# A minibinder interface on RutC

The binder covers a surface of the aminoacrylate peracid reductase RutC made of several loops, one face of a helix and a little of a strand. Exposed leucine and methionine side chains lie there among charged groups and backbone open to hydrogen bonding.

Target sequence: MSVQRQLTNERMSQIVTHNGTVYLAGQVGDDMNAGIEQQTRETLANIERLLDLAGTDKHNLLSVTIYLKDIDAHFEGMNAVWDKWLPKGVAPARATVESKLCEPEILVELSVVAALP

Starting binder, 69 residues: SEARRHRLEFIIGYQRASMDGVRAMFDKPIARAAGEGDEKAVKRLTDHKALKMGFMGQHLQILLEKLAQ

The two are predicted to dock like this:
């Protein structure tokens, strides 16, 4: 099975698909001045748009790694948004870790792997 | 179908609005960094804006092509 790539430049692809599995580039929100809840909502919306382009959706998540700039400060706010967003019965394998992110204002980043239906 | 066309038009509108919002969110921090003489921040933010807007633009183009089909 060949590798399919969408939204690609010289450094990376936003979507890579191989053998029925979709890998998204790390996603962040849009408004760098927003708090954790808005940044999480925007990140999840960006993920949904990429999953849709790839031909899948959030019912088909396999693995999600959540990177938080400050896990003690932001874990609860991130989960409040996540828990409302996630459909019942389809929770992915998930890890949440603390990490310095590419801009100081960015509070959350998600790395997502999903299945094609 | 008409339902498929309406869905694509809604998604396209949302994408355009998101791109406008992202552009505006980068312009102010870039202007502030430039006013402070912070050349490293100007470059970093400009490069990040170009990267994000570039991917969002590619996505918009794909949606527009789907709508034309």
């Amino acid at each position: 099975m060949s590798v399919q790539r969408q939204l690609t430049n010289e450094r990376m692809s936003q979507i890579v698909t191989h053998n029925g599995t979709v890998y998204l580039a790390g996603q962040v929100g849009d408004d760098m001045n927003a708090g954790i809840e808005q940044q999480t909502r925007e990140t999840l919306a960006n993920i949904e748009r990429l999953l849709d382009l790839a031909g899948t959706d959030k019912h088909n998540l396999l693995s999600v790694t959540i990177y938080l700039k400050d896990i003690d400060a932001h874990f609860e706010g991130m989960n409040a948004v996540w828990d409302k967003w996630l459909p019942k019965g389809v929770a992915p394998a998930r890890a949440t870790v603390e990490s310095k992110l590419c801009e100081p204002e960015i509070l959350v980043e998600l790395s997502v792997v999903a299945a094609l239906p | 179908s008409e339902a498929r066309r309406h869905r694509l038009e809604f998604i396209i509108g949302y994408q355009r609005a998101s791109m406008d919002g992202v552009r505006a969110m980068f312009d102010k921090p870039i202007a502030r960094a430039a006013g402070e003489g912070d050349e490293k921040a100007v470059k970093r933010l400009t490069d990040h804006k170009a990267l994000k807007m570039g991917f969002m633009g590619q996505h918009l183009q794909i949606l527009l092509e789907k709508l034309a089909q």

All structures and effects on binding described here are computed predictions, not laboratory measurements. The binder meets the target with two helices. Each design makes one replacement in the parent, meaning the best design up to that point, and is compared with it.

## Helix 2 and the target loops

F55G is predicted to loosen the binder's hold on the target greatly. In the parent, Phe55 on helix 2 rests against target Leu7, Thr8, Asn9, Met12 and Gln14. With glycine, the binder cannot be placed reliably. Losing the ring probably leaves this patch uncovered, and glycine may also destabilize the helix.

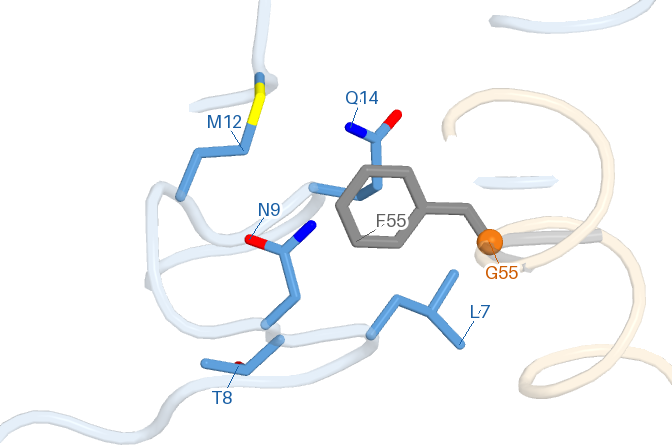
F55G laid onto the parent's pose by target Leu7, Thr8, Asn9, Met12 and Gln14, with the old side chain in gray, the new residue in orange and the target in blue. Here and below, any dashes link polar atoms that lie close in one sampled model; only those that persist from model to model count as bonds in the text.

R44K weakens predicted affinity. Arg44 on binder helix 2 lies against target Glu103 and forms a salt bridge with it, whereas the lysine design has no dependable bound position. Lysine keeps the charge, so arginine's reach or its broad guanidinium group may matter.

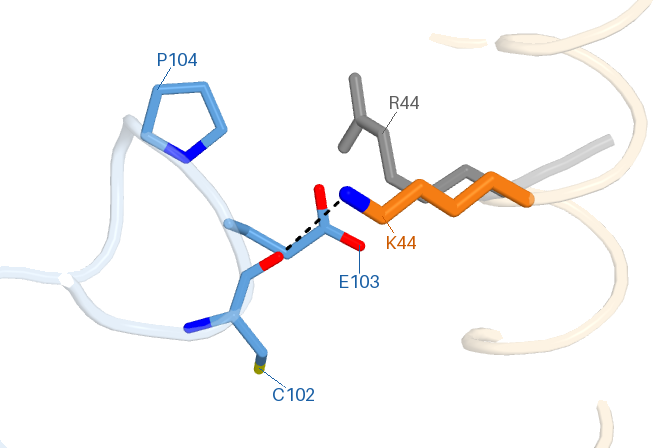
R44K beside target Cys102, Glu103 and Pro104.

With P29N in place, modelled binding is much stronger than for the parent. Pro29 on binder helix 1 only grazes target Met32, while asparagine hydrogen-bonds to target Asn33. Binder Met25 also gains contact with target Met32, and binder Arg32 forms a salt bridge with target Glu105, although binder Lys52 stops packing against target Asp30. Both the new bond and the removal of a helix-distorting proline plausibly help. P29N is carried forward.

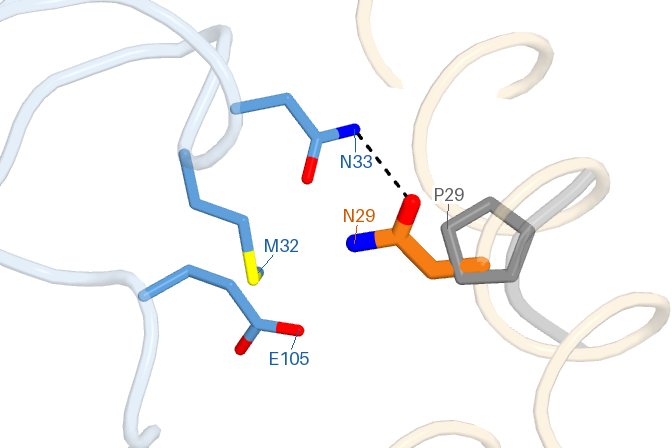
P29N with target Met32, Asn33 and Glu105.

With F55K, the binder is expected to bind far less avidly than this new parent. The ring's contacts around target Leu7 and Met12 give way to a complex too uncertain to interpret. A flexible, charged side chain is probably a poor substitute for a flat nonpolar face.

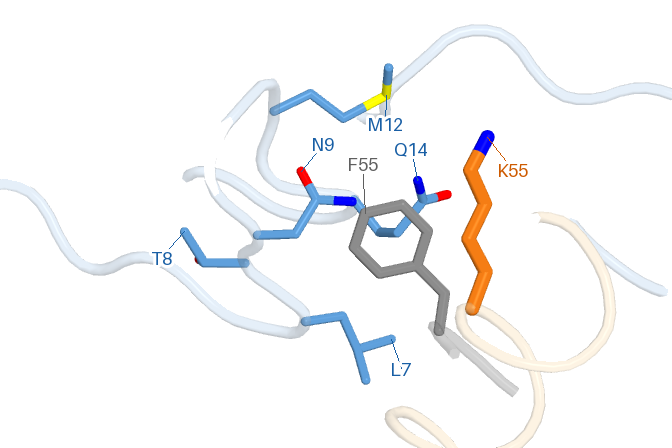
F55K among target Leu7, Thr8, Asn9, Met12 and Gln14.

F55L gives a looser predicted hold. Of the patch that phenylalanine covers, leucine reaches only target Gln14. Binder Leu45 loses target Met32, and binder Lys52 loses its bonds to target Gly29 and Asp30. New links from binder Arg7 to target Asp52 and from binder Gln15 to target Arg49 do not compensate. Nonpolar character alone seems insufficient without the breadth of the ring.

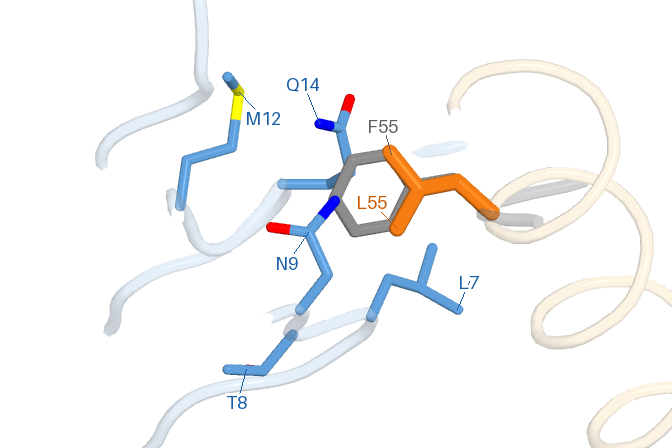
F55L among target Leu7, Thr8, Asn9, Met12 and Gln14.

R44Y sharply lowers computed affinity. Tyrosine lies against target Cys102 and Glu103 and hydrogen-bonds to the Cys102 backbone, but the salt bridge is gone. Binder Leu45 also loses target Met32, while binder Tyr14, Gln15 and Ser18 gain contacts. The charge pair with target Glu103 appears to be worth more than these additions.

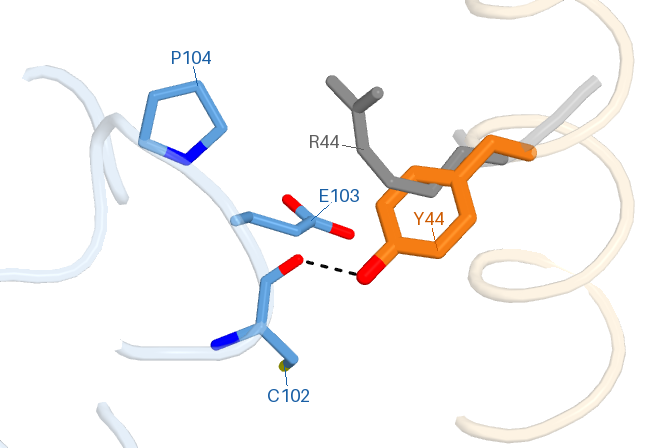
R44Y beside target Cys102, Glu103 and Pro104.

## The contact face of helix 1

With M25H in place, predicted binding is about the same as for the parent. Binder Met25 touches target Asp31 and Met32, and histidine keeps only Asp31. Binder Arg7, Gln15 and Ser18 gain polar links to target Asp52, Arg49 and Asp30, respectively, while binder Lys52 loses its salt bridge to Asp30. Gains and losses may cancel, and the parent keeps methionine.

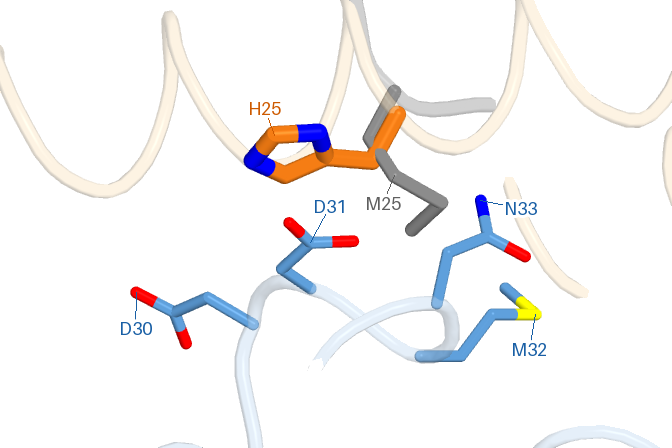
M25H along target Asp30, Asp31, Met32 and Asn33.

With N29I, the binder is expected to bind less avidly. Isoleucine trades the hydrogen bond to target Asn33 for packing against target Met32, which in turn loses contact with binder Leu45. This suggests that position 29 benefits from a suitable polar group as well as from the absence of proline.

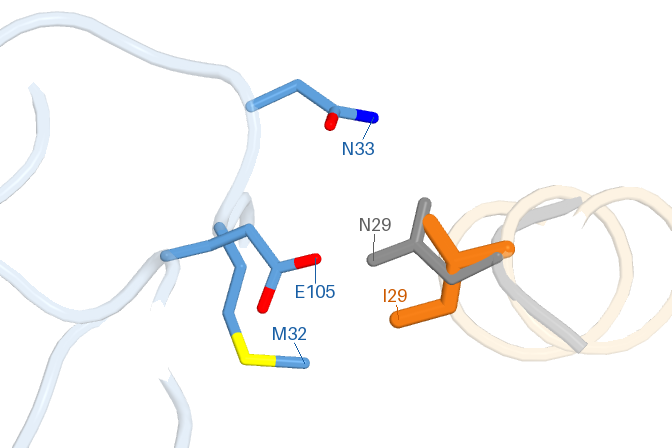
N29I with target Met32, Asn33 and Glu105.

Q15E leaves the modelled hold neither tighter nor looser. Gln15 on binder helix 1 hardly reaches target Arg49, while glutamate forms a salt bridge with it. Such a pair may only just repay the cost of drawing both charges away from water. The replacement is not kept.

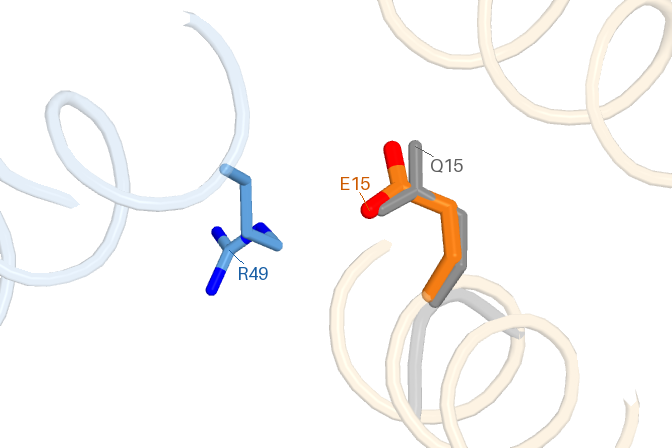
Q15E facing target Arg49.

## Around target Glu103 and Met32

R44K, now on the parent carrying P29N, again weakens predicted affinity. Lysine stays against target Glu103 and hydrogen-bonds to the backbone of target Cys102, but it does not reproduce arginine's salt bridge. A positive charge apparently needs the right geometry to be useful here.

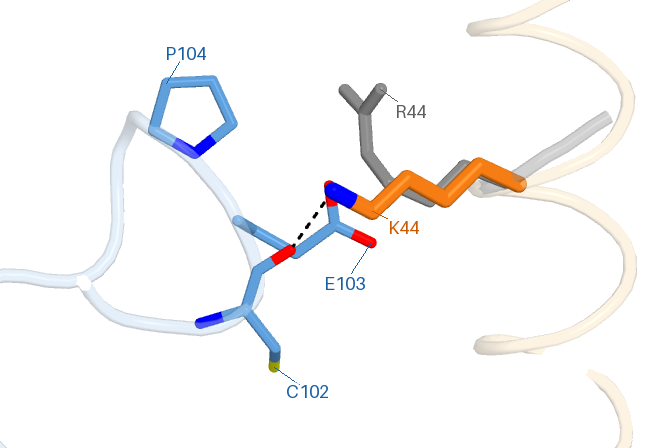
R44K near target Cys102, Glu103 and Pro104.

With F26L in place, computed binding is weaker than for the parent. Phe26 on binder helix 1 sits against target Met32, which the smaller leucine only brushes. Binder His48 gains contact with that methionine but loses its hydrogen bond to target Glu103, and binder Arg7 pairs with target Asp52. The ring probably fills a space that leucine cannot, consistent with the favorable way aromatic rings pack against methionine.

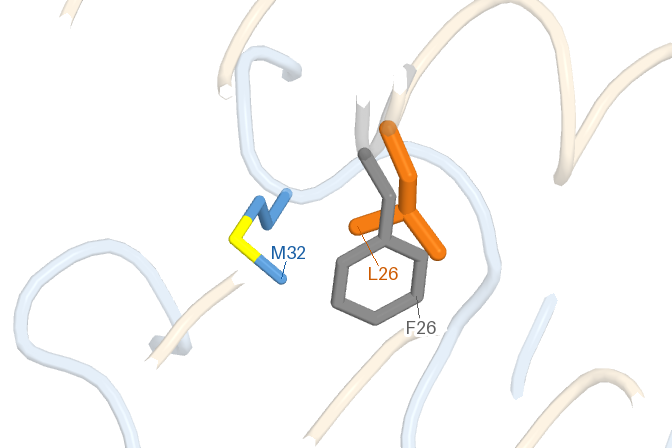
F26L next to target Met32.

## The target helix and the Met32 loop

With R7L, the binder is expected to bind much as before. Neither the parent's arginine nor the new leucine, early in helix 1, keeps a stable contact with the target, which may explain the indifference. Arg7 stays.

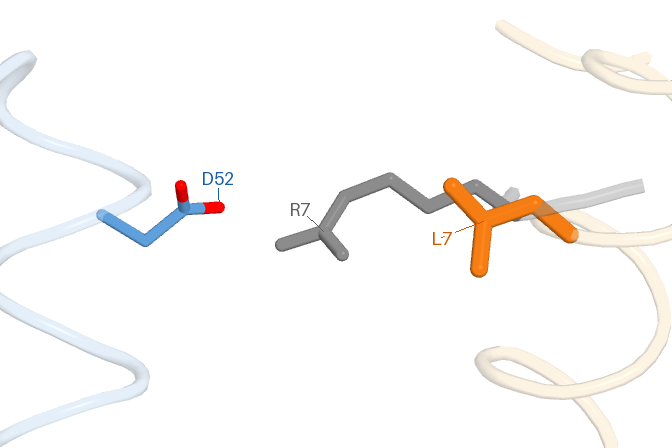
R7L with target Asp52.

L45E makes the predicted hold far looser. Leu45 on binder helix 2 contacts target Met32 and Glu103, whereas glutamate merely skims target Asn33. Binder Met25 and Phe26 both lose target Met32, and binder Val22 loses target Asp30. New contacts arise from binder Met25, Asn29 and Arg44 to target Asp30, Asp31 and Glu105, respectively. A negative charge beside a methionine and a glutamate likely forces the interface into a poorer arrangement.

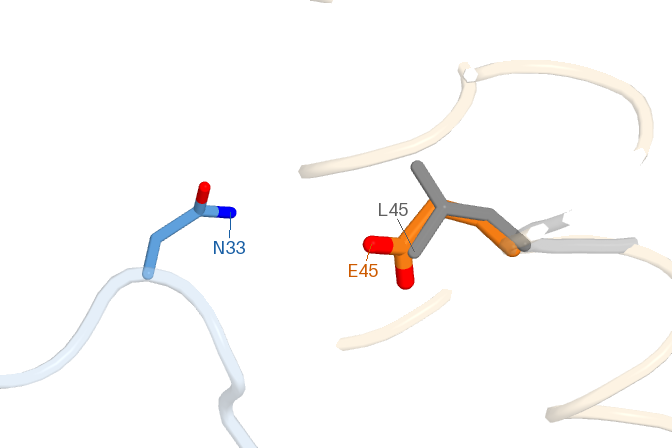
L45E near target Asn33, with the parent laid onto the new pose.

H59I leaves computed affinity essentially as it is. Like histidine, isoleucine at this helix 2 position rests on target Leu7, Arg49 and Leu53, although binder Ile62 loses its contact with Leu53. The site seems to depend more on filling space than on histidine's polar ring. The parent is unchanged.

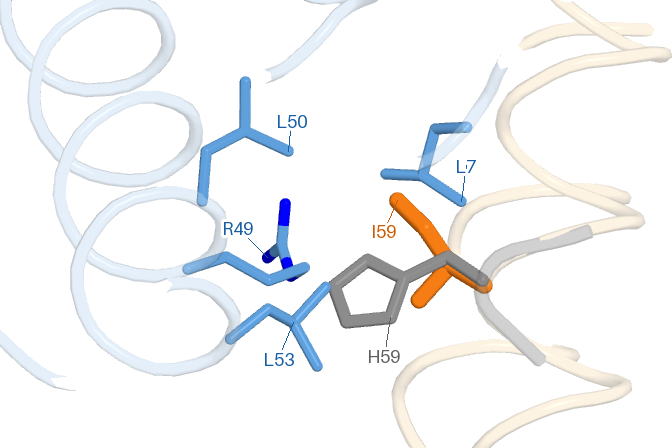
H59I among target Leu7, Arg49, Leu50 and Leu53.

With L45I in place, modelled binding is weaker than for the parent. Isoleucine loses target Met32 and scarcely meets target Glu103, and binder Lys52 loses its hydrogen bond to the backbone of target Gly29. The two side chains are isomers, so shape is the likely cause: isoleucine branches next to the backbone and carries less bulk at its tip.

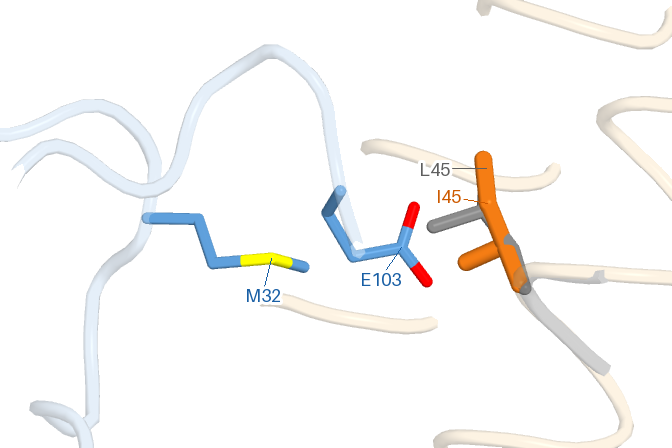
L45I with target Met32 and Glu103.

With N29D, the binder is expected to bind far less avidly. Aspartate keeps the hydrogen bond to target Asn33, yet binder Met25 and Leu45 both lose target Met32. Since the shape hardly changes, the likely problem is a negative charge in a region that already holds target Asp31 and Glu105.

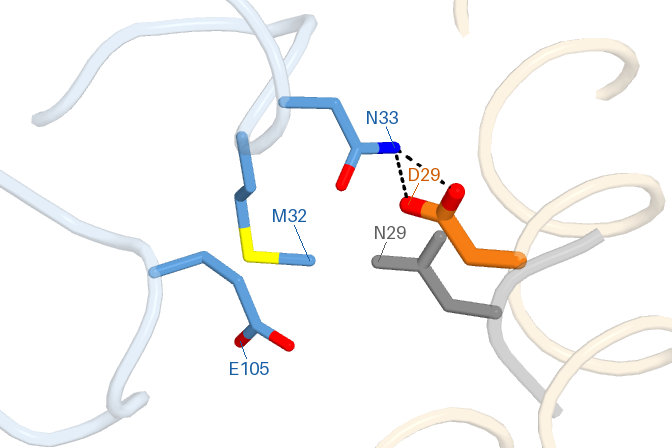
N29D with target Met32, Asn33 and Glu105.

M25S tightens the predicted hold. Serine stays against target Asp31 and replaces methionine's packing on target Met32 with a hydrogen bond to that residue's backbone. Binder Arg7, Gln15 and Ser18 gain the same polar links as with M25H, and binder Lys52 again loses its salt bridge. Binder Arg44 and Leu45 give up packing against target Glu103 and Met32, respectively. Because histidine brings those polar links without benefit, the backbone bond or serine's small size is the likelier explanation. M25S joins P29N in the parent.

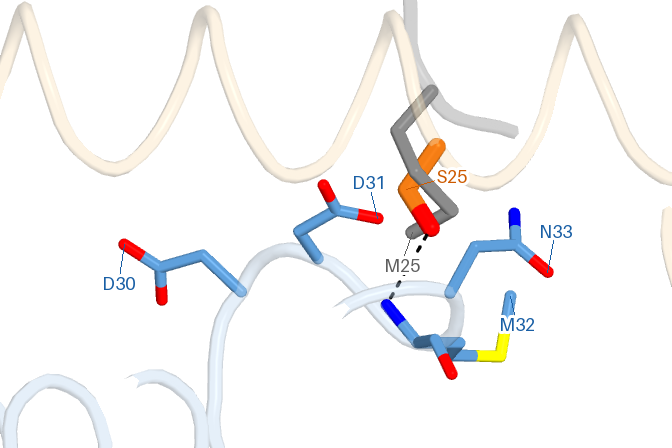
M25S along target Asp30, Asp31, Met32 and Asn33.

Y14D improves predicted affinity. In this parent, Tyr14 on binder helix 1 makes only marginal contact with target Arg49, while aspartate forms a salt bridge with it. Binder Gln15 loses its hydrogen bond to that arginine, and binder His59 loses contact with target Leu50. Position 14 may present an acid better than position 15 does, though Y14D and Q15E have different parents. Y14D is kept.

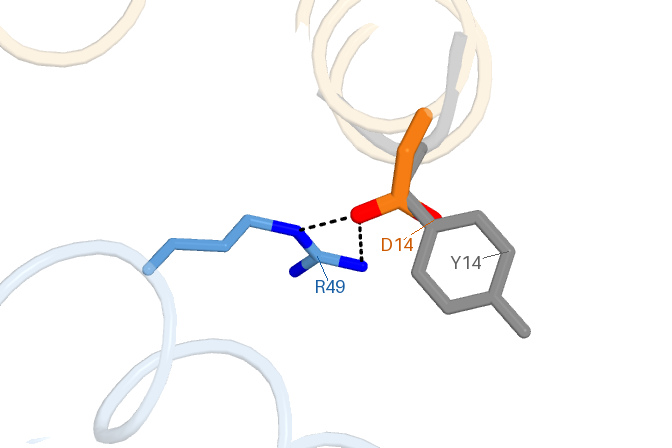
Y14D facing target Arg49.

## The whole interface

The best design overall is Y14D+M25S+P29N. It is predicted to bind far better than the start, with a confidently modelled interface.

Its sequence: SEARRHRLEFIIGDQRASMDGVRASFDKNIARAAGEGDEKAVKRLTDHKALKMGFMGQHLQILLEKLAQ

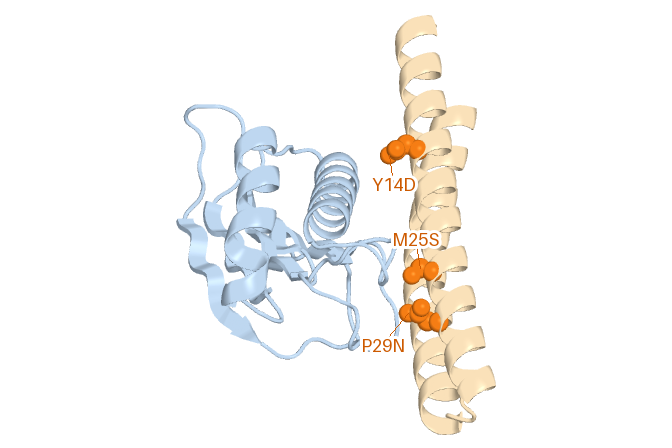
The final complex, with the target pale blue, the binder pale orange and the side chains of Y14D+M25S+P29N as orange spheres.

The predictions favor well-fitted nonpolar side chains at two places: a broad ring at binder position 55 over the patch around target Leu7 and Met12, and binder Phe26 and Leu45 near target Met32. The case for Leu45 comes from designs that precede M25S, which removes its contact with that methionine. Binder position 59 accepts either histidine or isoleucine.

Among the binder's polar positions, they favor arginine at 44 for target Glu103, a neutral amide at 29 for target Asn33, a small hydrogen-bonding residue at 25 for the target Met32 backbone, and an acid at 14 for target Arg49.

They argue against replacing either phenylalanine with a smaller or nonaromatic residue, placing negative charge at 29 or 45, and using proline or isoleucine at 29 or tyrosine at 44. Even close substitutes, such as lysine at 44 and isoleucine at 45, cost predicted affinity on this surface.